A glutamate, charged and flexible, stands among the largely nonpolar side chains of a patch of strands and loops on the target, an ASCH domain-containing protein from an uncultured Desulfovibrio species. The binder is a nanobody of 116 residues. Every complex described here is a computed model, and every outcome is a prediction drawn from those models rather than a measurement.

Target sequence: MIYPVISIRQPWAALILLGLKDIENRSWPLPDAYVGVPILLHSSKASRFDPQSINREAHRRGMCILPCDARHVARTGCILGAIVFDGCQGNFGTPQSRWCDEDALFWWHIQEVTRLPQPIPASGHLRFWTFDLV

Starting nanobody: EVKLVESGGGLVQPGGSLRLSCAASGSISSFYRVGWYRQTPGKQRDLVADILLGVITKYGDSVKGRFTISRDNTKNTVYLQMNSLKPEDTAVYYCYGAKKINLEYWGQGTQVTVSS

Modelled complex:
Amino acid sequence: MIYPVISIRQPWAALILLGLKDIENRSWPLPDAYVGVPILLHSSKASRFDPQSINREAHRRGMCILPCDARHVARTGCILGAIVFDGCQGNFGTPQSRWCDEDALFWWHIQEVTRLPQPIPASGHLRFWTFDLV
Amino acid sequence: EVKLVESGGGLVQPGGSLRLSCAASGSISSFYRVGWYRQTPGKQRDLVADILLGVITKYGDSVKGRFTISRDNTKNTVYLQMNSLKPEDTAVYYCYGAKKINLEYWGQGTQVTVSS
Repeated sequence: MIYPVISIRQPWAALILLGLKDIENRSWPLPDAYVGVPILLHSSKASRFDPQSINREAHRRGMCILPCDARHVARTGCILGAIVFDGCQGNFGTPQSRWCDEDALFWWHIQEVTRLPQPIPASGHLRFWTFDLV
Repeated sequence: EVKLVESGGGLVQPGGSLRLSCAASGSISSFYRVGWYRQTPGKQRDLVADILLGVITKYGDSVKGRFTISRDNTKNTVYLQMNSLKPEDTAVYYCYGAKKINLEYWGQGTQVTVSS
């Protein structure tokens, strides 16, 4: 079945899949067609990624992670799971979360996350793209 | 229009087994989520088991290790194998499928009764 996919950089992809980060910061609004729809989360490919940055960013916000949980979500260039957005807010009002960036134009709220049993290597694309899962 | 039809319910003794089937009139591969809920009179429906994205299975805490969900795309059917049944498993079992969070389809339900 073909699903929409969004690429997100580490460590933010991992923090989302661990259930810690509930906001995706973007310069463009979440299209209505993607509200309440399962979207695959792809971690952007990177030549270097320090997995310790996952813990540092969580700690910076008063949170902690279980070490065994981070291992399979610390990958880059892979589809790692799925997310569901329930809405989008323009950066005009009070931030709803410690994860809202002040310089982002839109804050997409994450309602659910699900991890895949195994990462799926894939090349990423800008904005929303598609992947045939199964 | 997609229809879901449950079968395989009935009366069974404690410790027994049943296999529920859910036949879909359309392709079950068009659902990102398919599974089973159950309901006792006067209570809300509780998750029993589901298959998400075709690859992720989840189970309600009270059925883990006893129930197994599976699907057969070629037969457009979802199965629930129920082993080591207990009187607390007595309920109406509903098949469901979701195409997105607010677009769900439900079967009519099949009664499962576990008693001596």

Residues are numbered sequentially along each chain, without an antibody numbering scheme. Each variant makes one swap in the running best and is compared with it. The first running best is the starting nanobody, which the modeling cannot place on the target with confidence.

## Variant 1: T57E

T57E, in the binder's CDR2, is predicted to be harmless but no improvement. The swap replaces a small hydroxyl-bearing side chain with a longer, negatively charged one. Glu57 finds no lasting partner on the target, so the new charge apparently has nothing to act on. Thr57 stays.

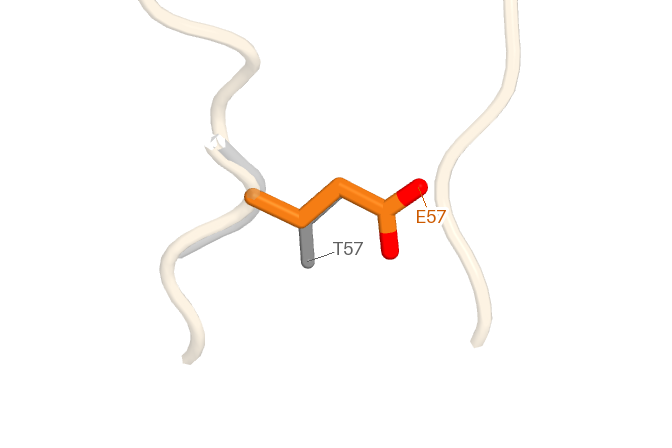
The T57E swap, with no target residue near enough to draw; in the close-ups, the old side chain is gray, the new one orange and target residues blue. These views use one predicted model apiece and draw its polar contacts as dashes; some don't hold up in repeat predictions, and the text doesn't count them.

## Variant 2: K100T

K100T, in CDR3, is predicted to be tolerated, with no gain over the running best. A long, positively charged side chain gives way to a short, neutral one. The binder's Thr100 only grazes the target loop residues Gly36 and Val37, probably too lightly to matter. Lys100 is retained.

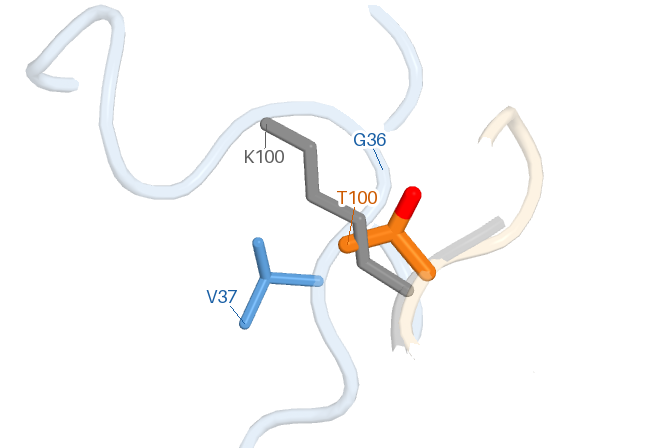
The K100T swap, shown with target Gly36 and Val37.

## Variant 3: L53T

L53T, in CDR2, is disfavored by the calculation. Neither the starting design nor this variant settles into a reliable pose, so contacts cannot explain the result. Threonine is shorter and more polar than leucine, and one possibility is that the loop loses nonpolar surface it could use against the target. The binder keeps Leu53.

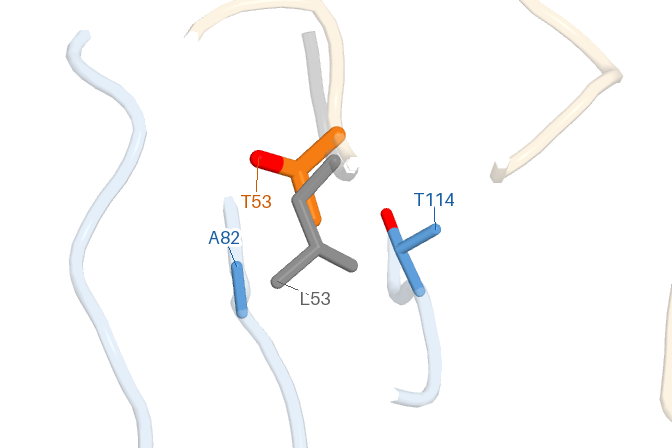
The L53T swap, with the old binder laid onto the new pose and target Ala82 and Thr114 drawn.

## Variant 4: F31M

F31M, in CDR1, is expected neither to help nor to hurt. An aromatic ring becomes a flexible, similarly hydrophobic chain. The binder's Met31 makes no consistent contact with the target, which suggests that this position has little to do with recognition. The swap is not carried forward.

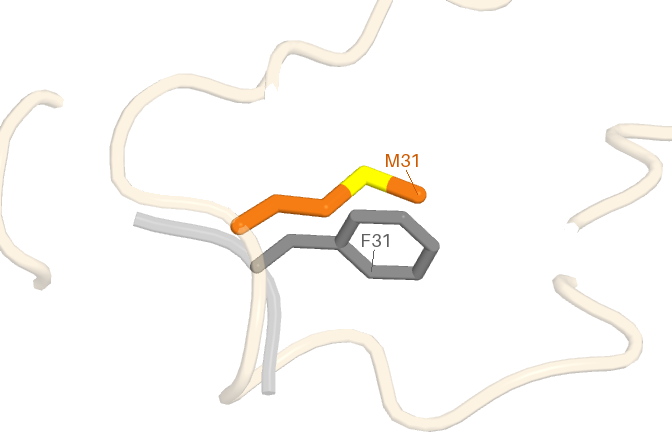
The F31M swap, with no target residue close enough to be drawn.

## Variant 5: Y32V

Y32V, also in CDR1, underperforms in silico. The placement of the binder is uncertain both before and after the swap, leaving no dependable contacts to compare. Valine lacks the reach, the flat ring and the hydroxyl of tyrosine, and any of these losses could be responsible. Tyr32 remains.

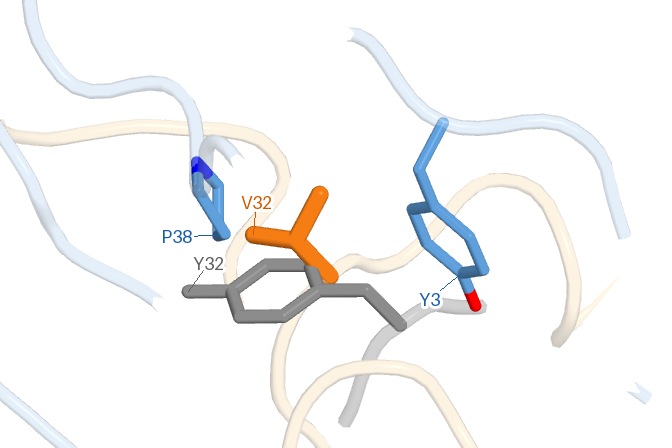
The Y32V swap, shown with target Tyr3 and Pro38.

## Variant 6: S29V

With S29V, in CDR1, the predicted outcome is essentially unchanged. The swap trades a small polar side chain for a branched nonpolar one. The binder's Val29 merely brushes Met1 at the start of the target chain, and so glancing a contact presumably buries little surface. The starting design is still the running best.

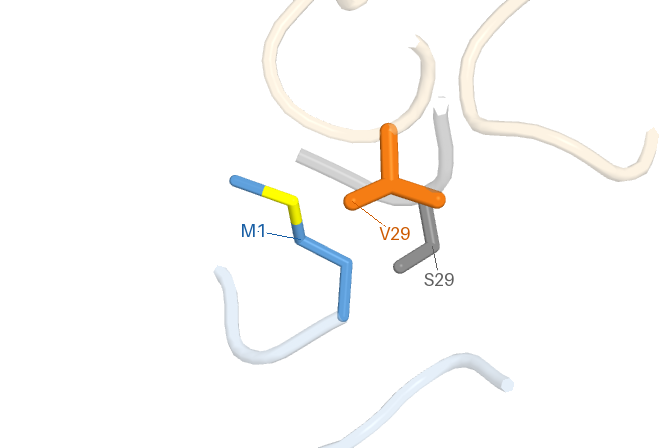
The S29V swap, shown with target Met1.

## Variant 7: L52V

L52V, in CDR2, is favored by the calculation. Where the starting design has no trustworthy pose, this variant sets the binder's Val52 against Thr114, on a strand of the target. Valine is one carbon shorter than leucine and branches closer to the backbone. That compact shape may let CDR2 lie closer to the strand while still offering a nonpolar partner to the threonine's methyl group. The variant becomes the running best.

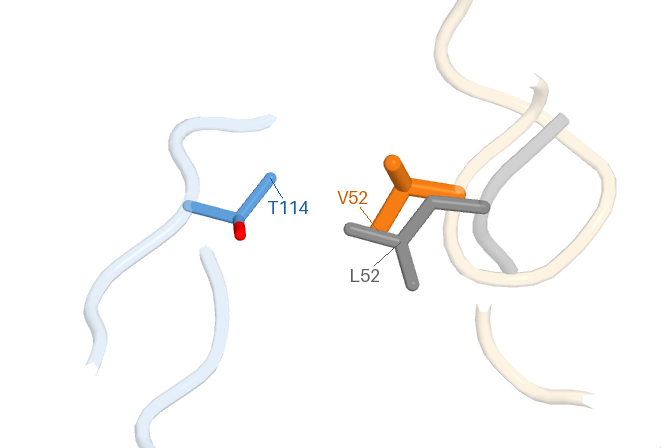
The L52V swap, shown with target Thr114.

## Variant 8: R33I

R33I, in CDR1, is expected to hurt. In the running best, the binder's Arg33 lies just within reach of target Glu112, and with isoleucine in its place the model loses its well-defined pose. The original contact is faint, but opposite charges attract over a distance. The arginine may therefore help orient the binder in a way that a short hydrocarbon side chain cannot. Arg33 is kept.

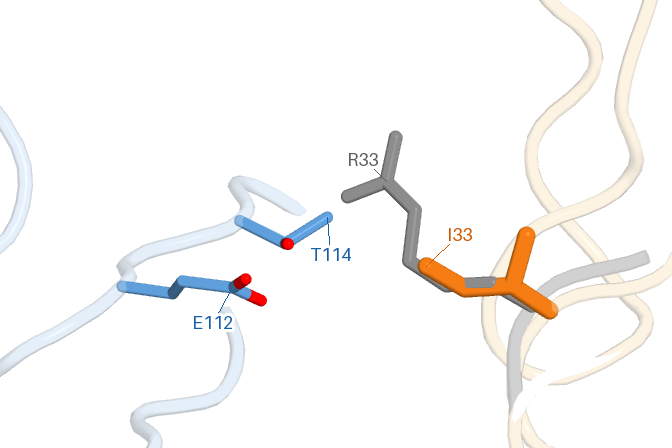
The R33I swap, shown with target Glu112 and Thr114.

## Variant 9: Y32N

Y32N, in CDR1, is predicted to be severely damaging. In the running best, the binder's Tyr32 rests against target Pro38 and Val84 and forms a hydrogen bond with Glu112. With Asn32, no reliable pose remains.

Asparagine can form hydrogen bonds, but it is short and has no ring to lay over proline and valine. Since nonpolar valine also fares poorly here, the position seems to need what tyrosine combines: a broad packing surface and a polar tip held well out from the backbone. The swap is discarded.

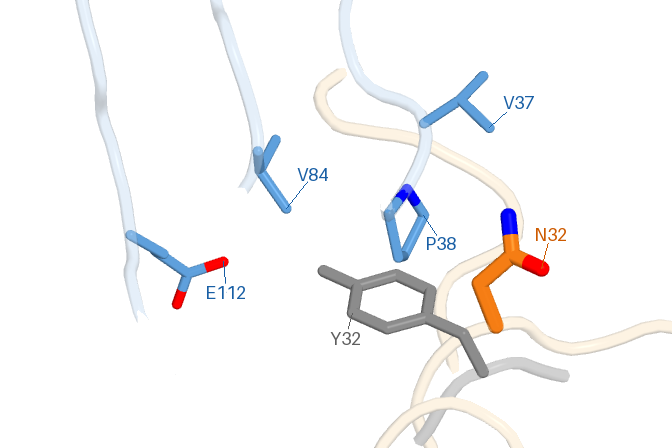
The Y32N swap, shown with target Val37, Pro38, Val84 and Glu112.

## Variant 10: I101L

I101L, in CDR3, outperforms the running best in silico. The binder's Ile101 makes a main-chain hydrogen bond with the backbone of target Gly36 and packs against Gly36, Val84 and Gln111. Leu101 preserves all of this and also reaches target Asp86.

The two side chains are isomers, so the gain is probably a matter of shape. Leucine branches one carbon farther from the backbone, which may spread its methyl groups more fully across the target's strands. Leu101 joins Val52 in the running best.

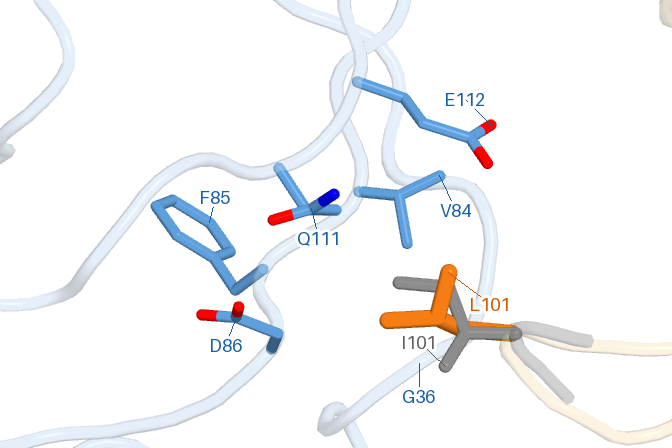
The I101L swap, shown with target Gly36, Val84, Asp86 and Gln111.

## Variant 11: L101K

The calculation strongly disfavors L101K, at the same CDR3 position. The binder's Lys101 keeps the backbone hydrogen bond to target Gly36, still packs on Gly36 and Gln111, and adds a salt bridge to Glu112. However, it gives up leucine's contacts with Val84 and Asp86.

The disturbance spreads to other loops. Binder Tyr32 leaves target Val84, binder Ile56 leaves target Thr114, and binder Leu53 shifts from target Pro38 to Ala82. The salt bridge apparently cannot pay for the lost nonpolar packing, and Leu101 stays.

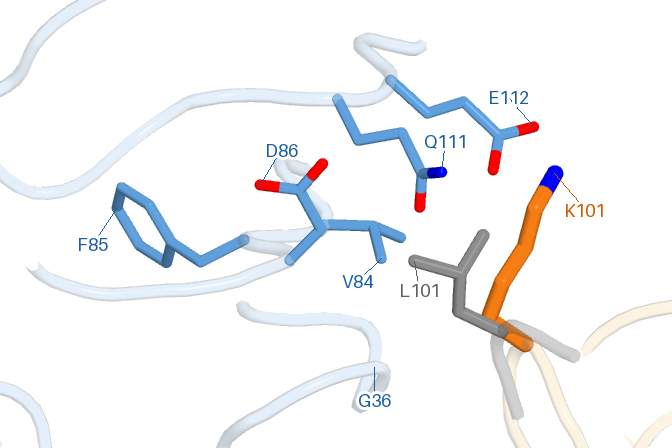
The L101K swap, shown with target Gly36, Val84, Asp86, Gln111 and Glu112.

## Variant 12: L101F

L101F, again in CDR3, is predicted to be harmful. The binder's Phe101 retains the backbone hydrogen bond and the packing on target Gly36 and Val84, but no longer meets Asp86 or Gln111. A rigid, flat ring seems to follow this surface less well than a branched aliphatic chain, so hydrophobicity alone is not enough. The Gly36 hydrogen bond survives with every residue tried here, which points to side-chain fit as the difference among them. Leucine is retained.

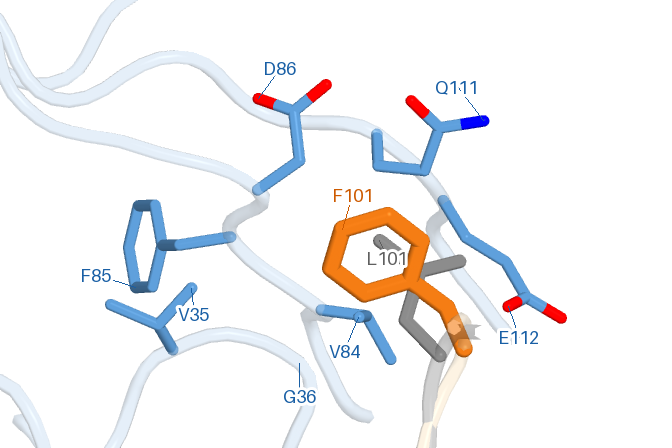
The L101F swap, shown with target Gly36, Val84, Asp86 and Gln111.

## Variant 13: A98R

A98R, in CDR3, is predicted to be advantageous. The binder's Ala98 has no stable contact with the target, whereas the much longer Arg98 forms a salt bridge with target Glu112. Lys101 pairs with the same glutamate and fares badly, so the position of the charge appears to matter. At position 98, the ion pair likely comes without sacrificing a side chain that is already packing on the target. Arg98 is carried forward.

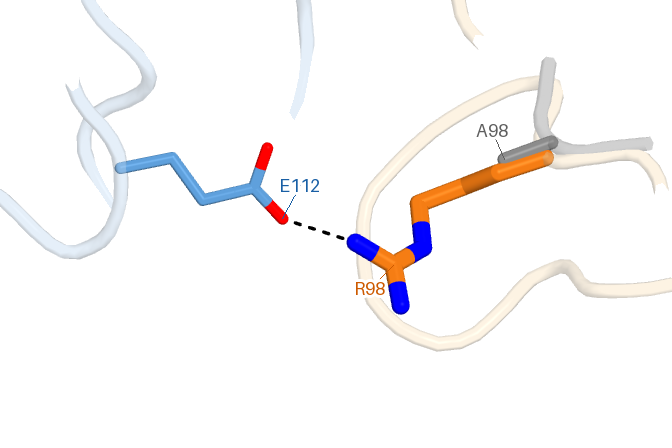
The A98R swap, shown with target Glu112.

## Variant 14: V55Y

V55Y, in CDR2, is expected to help. The binder's Val55 only skims target Leu116, Pro117, Leu133 and Val134. Tyr55 packs properly against Pro117 and Leu133, and the neighboring binder residue Ile56 gains contact with Pro117 as well. Aromatic rings sit well against proline, and the larger side chain plausibly fills space that valine leaves open. The running best now includes Tyr55.

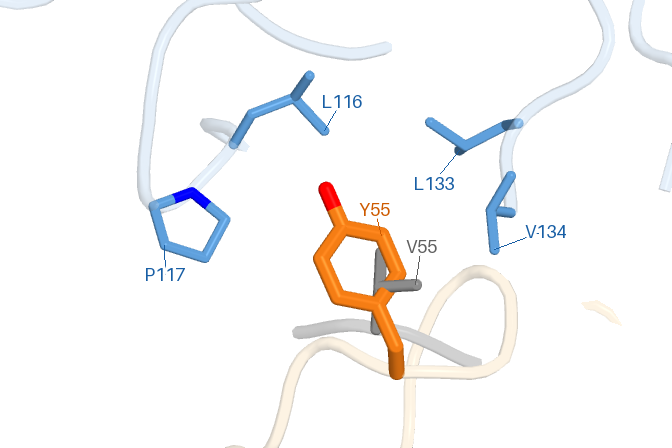
The V55Y swap, shown with target Leu116, Pro117, Leu133 and Val134.

## Variant 15: G54E

G54E, in CDR2, is predicted to be tolerated, performing about as well as the running best. The binder's Gly54 has no persistent target contact, while Glu54 packs on target Met1 and hydrogen-bonds to Tyr3. These added contacts do not explain the flat result. Their value may be offset by the cost of partly burying a charge or of losing glycine's backbone freedom. Gly54 stays.

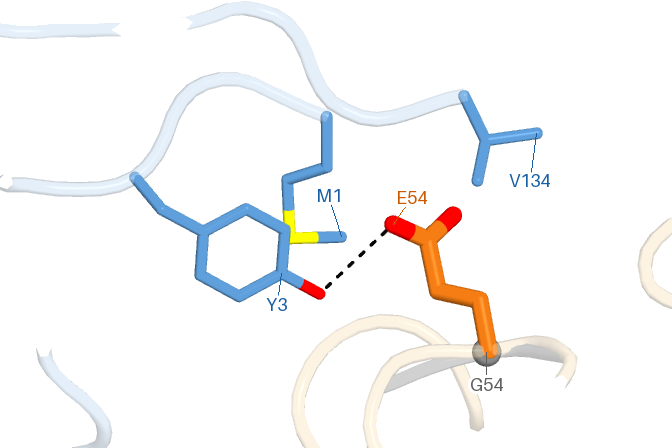
The G54E swap, shown with target Met1, Tyr3 and Val134.

## What the target favors

The best design overall is variant 14, which carries L52V, I101L, A98R and V55Y. It far outperforms the starting nanobody in silico, and its interface is modeled with confidence.

Final nanobody: EVKLVESGGGLVQPGGSLRLSCAASGSISSFYRVGWYRQTPGKQRDLVADIVLGYITKYGDSVKGRFTISRDNTKNTVYLQMNSLKPEDTAVYYCYGRKKLNLEYWGQGTQVTVSS

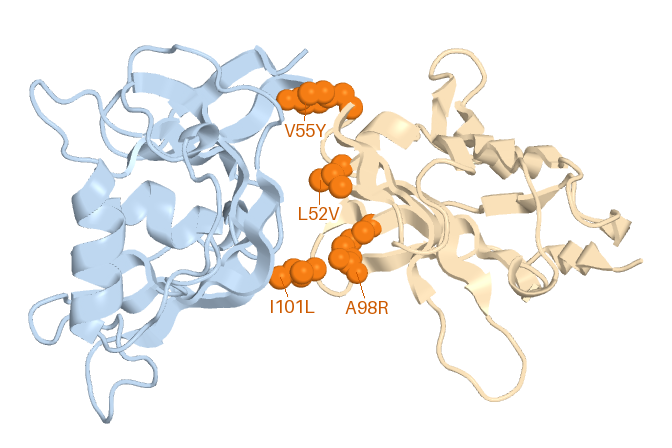
The whole final complex, with the target in pale blue, the binder in pale orange and the side chains that differ from the start as orange spheres.

The predictions favor close nonpolar packing combined with polar partners for target Glu112. In the final model, binder Arg33 and Arg98 form salt bridges with that glutamate. Binder Tyr32 hydrogen-bonds to it while covering target Pro38 and Val84.

In CDR2, the calculation prefers a compact valine at 52 against target Thr114, a leucine at 53 against target Tyr3, Pro38 and Leu133, and a tyrosine at 55 over target Pro117 and Leu133. Binder Ile56, which is never varied, extends this surface across target Thr114, Leu116 and Pro117. In CDR3, leucine is the best of the residues tried at 101, where it bonds through its backbone to target Gly36 and fits against Val84, Asp86 and Gln111. Binder Lys100 lies on target Val37, although threonine there is tolerated in the starting design.

The models argue against shrinking binder Tyr32, replacing Arg33 with a nonpolar residue, putting a small polar residue at 53, or placing lysine or phenylalanine at 101. The swaps tried at binder positions 29, 31, 54 and 57 make little predicted difference. On this target, a new contact appears most useful when it leaves the existing packing intact.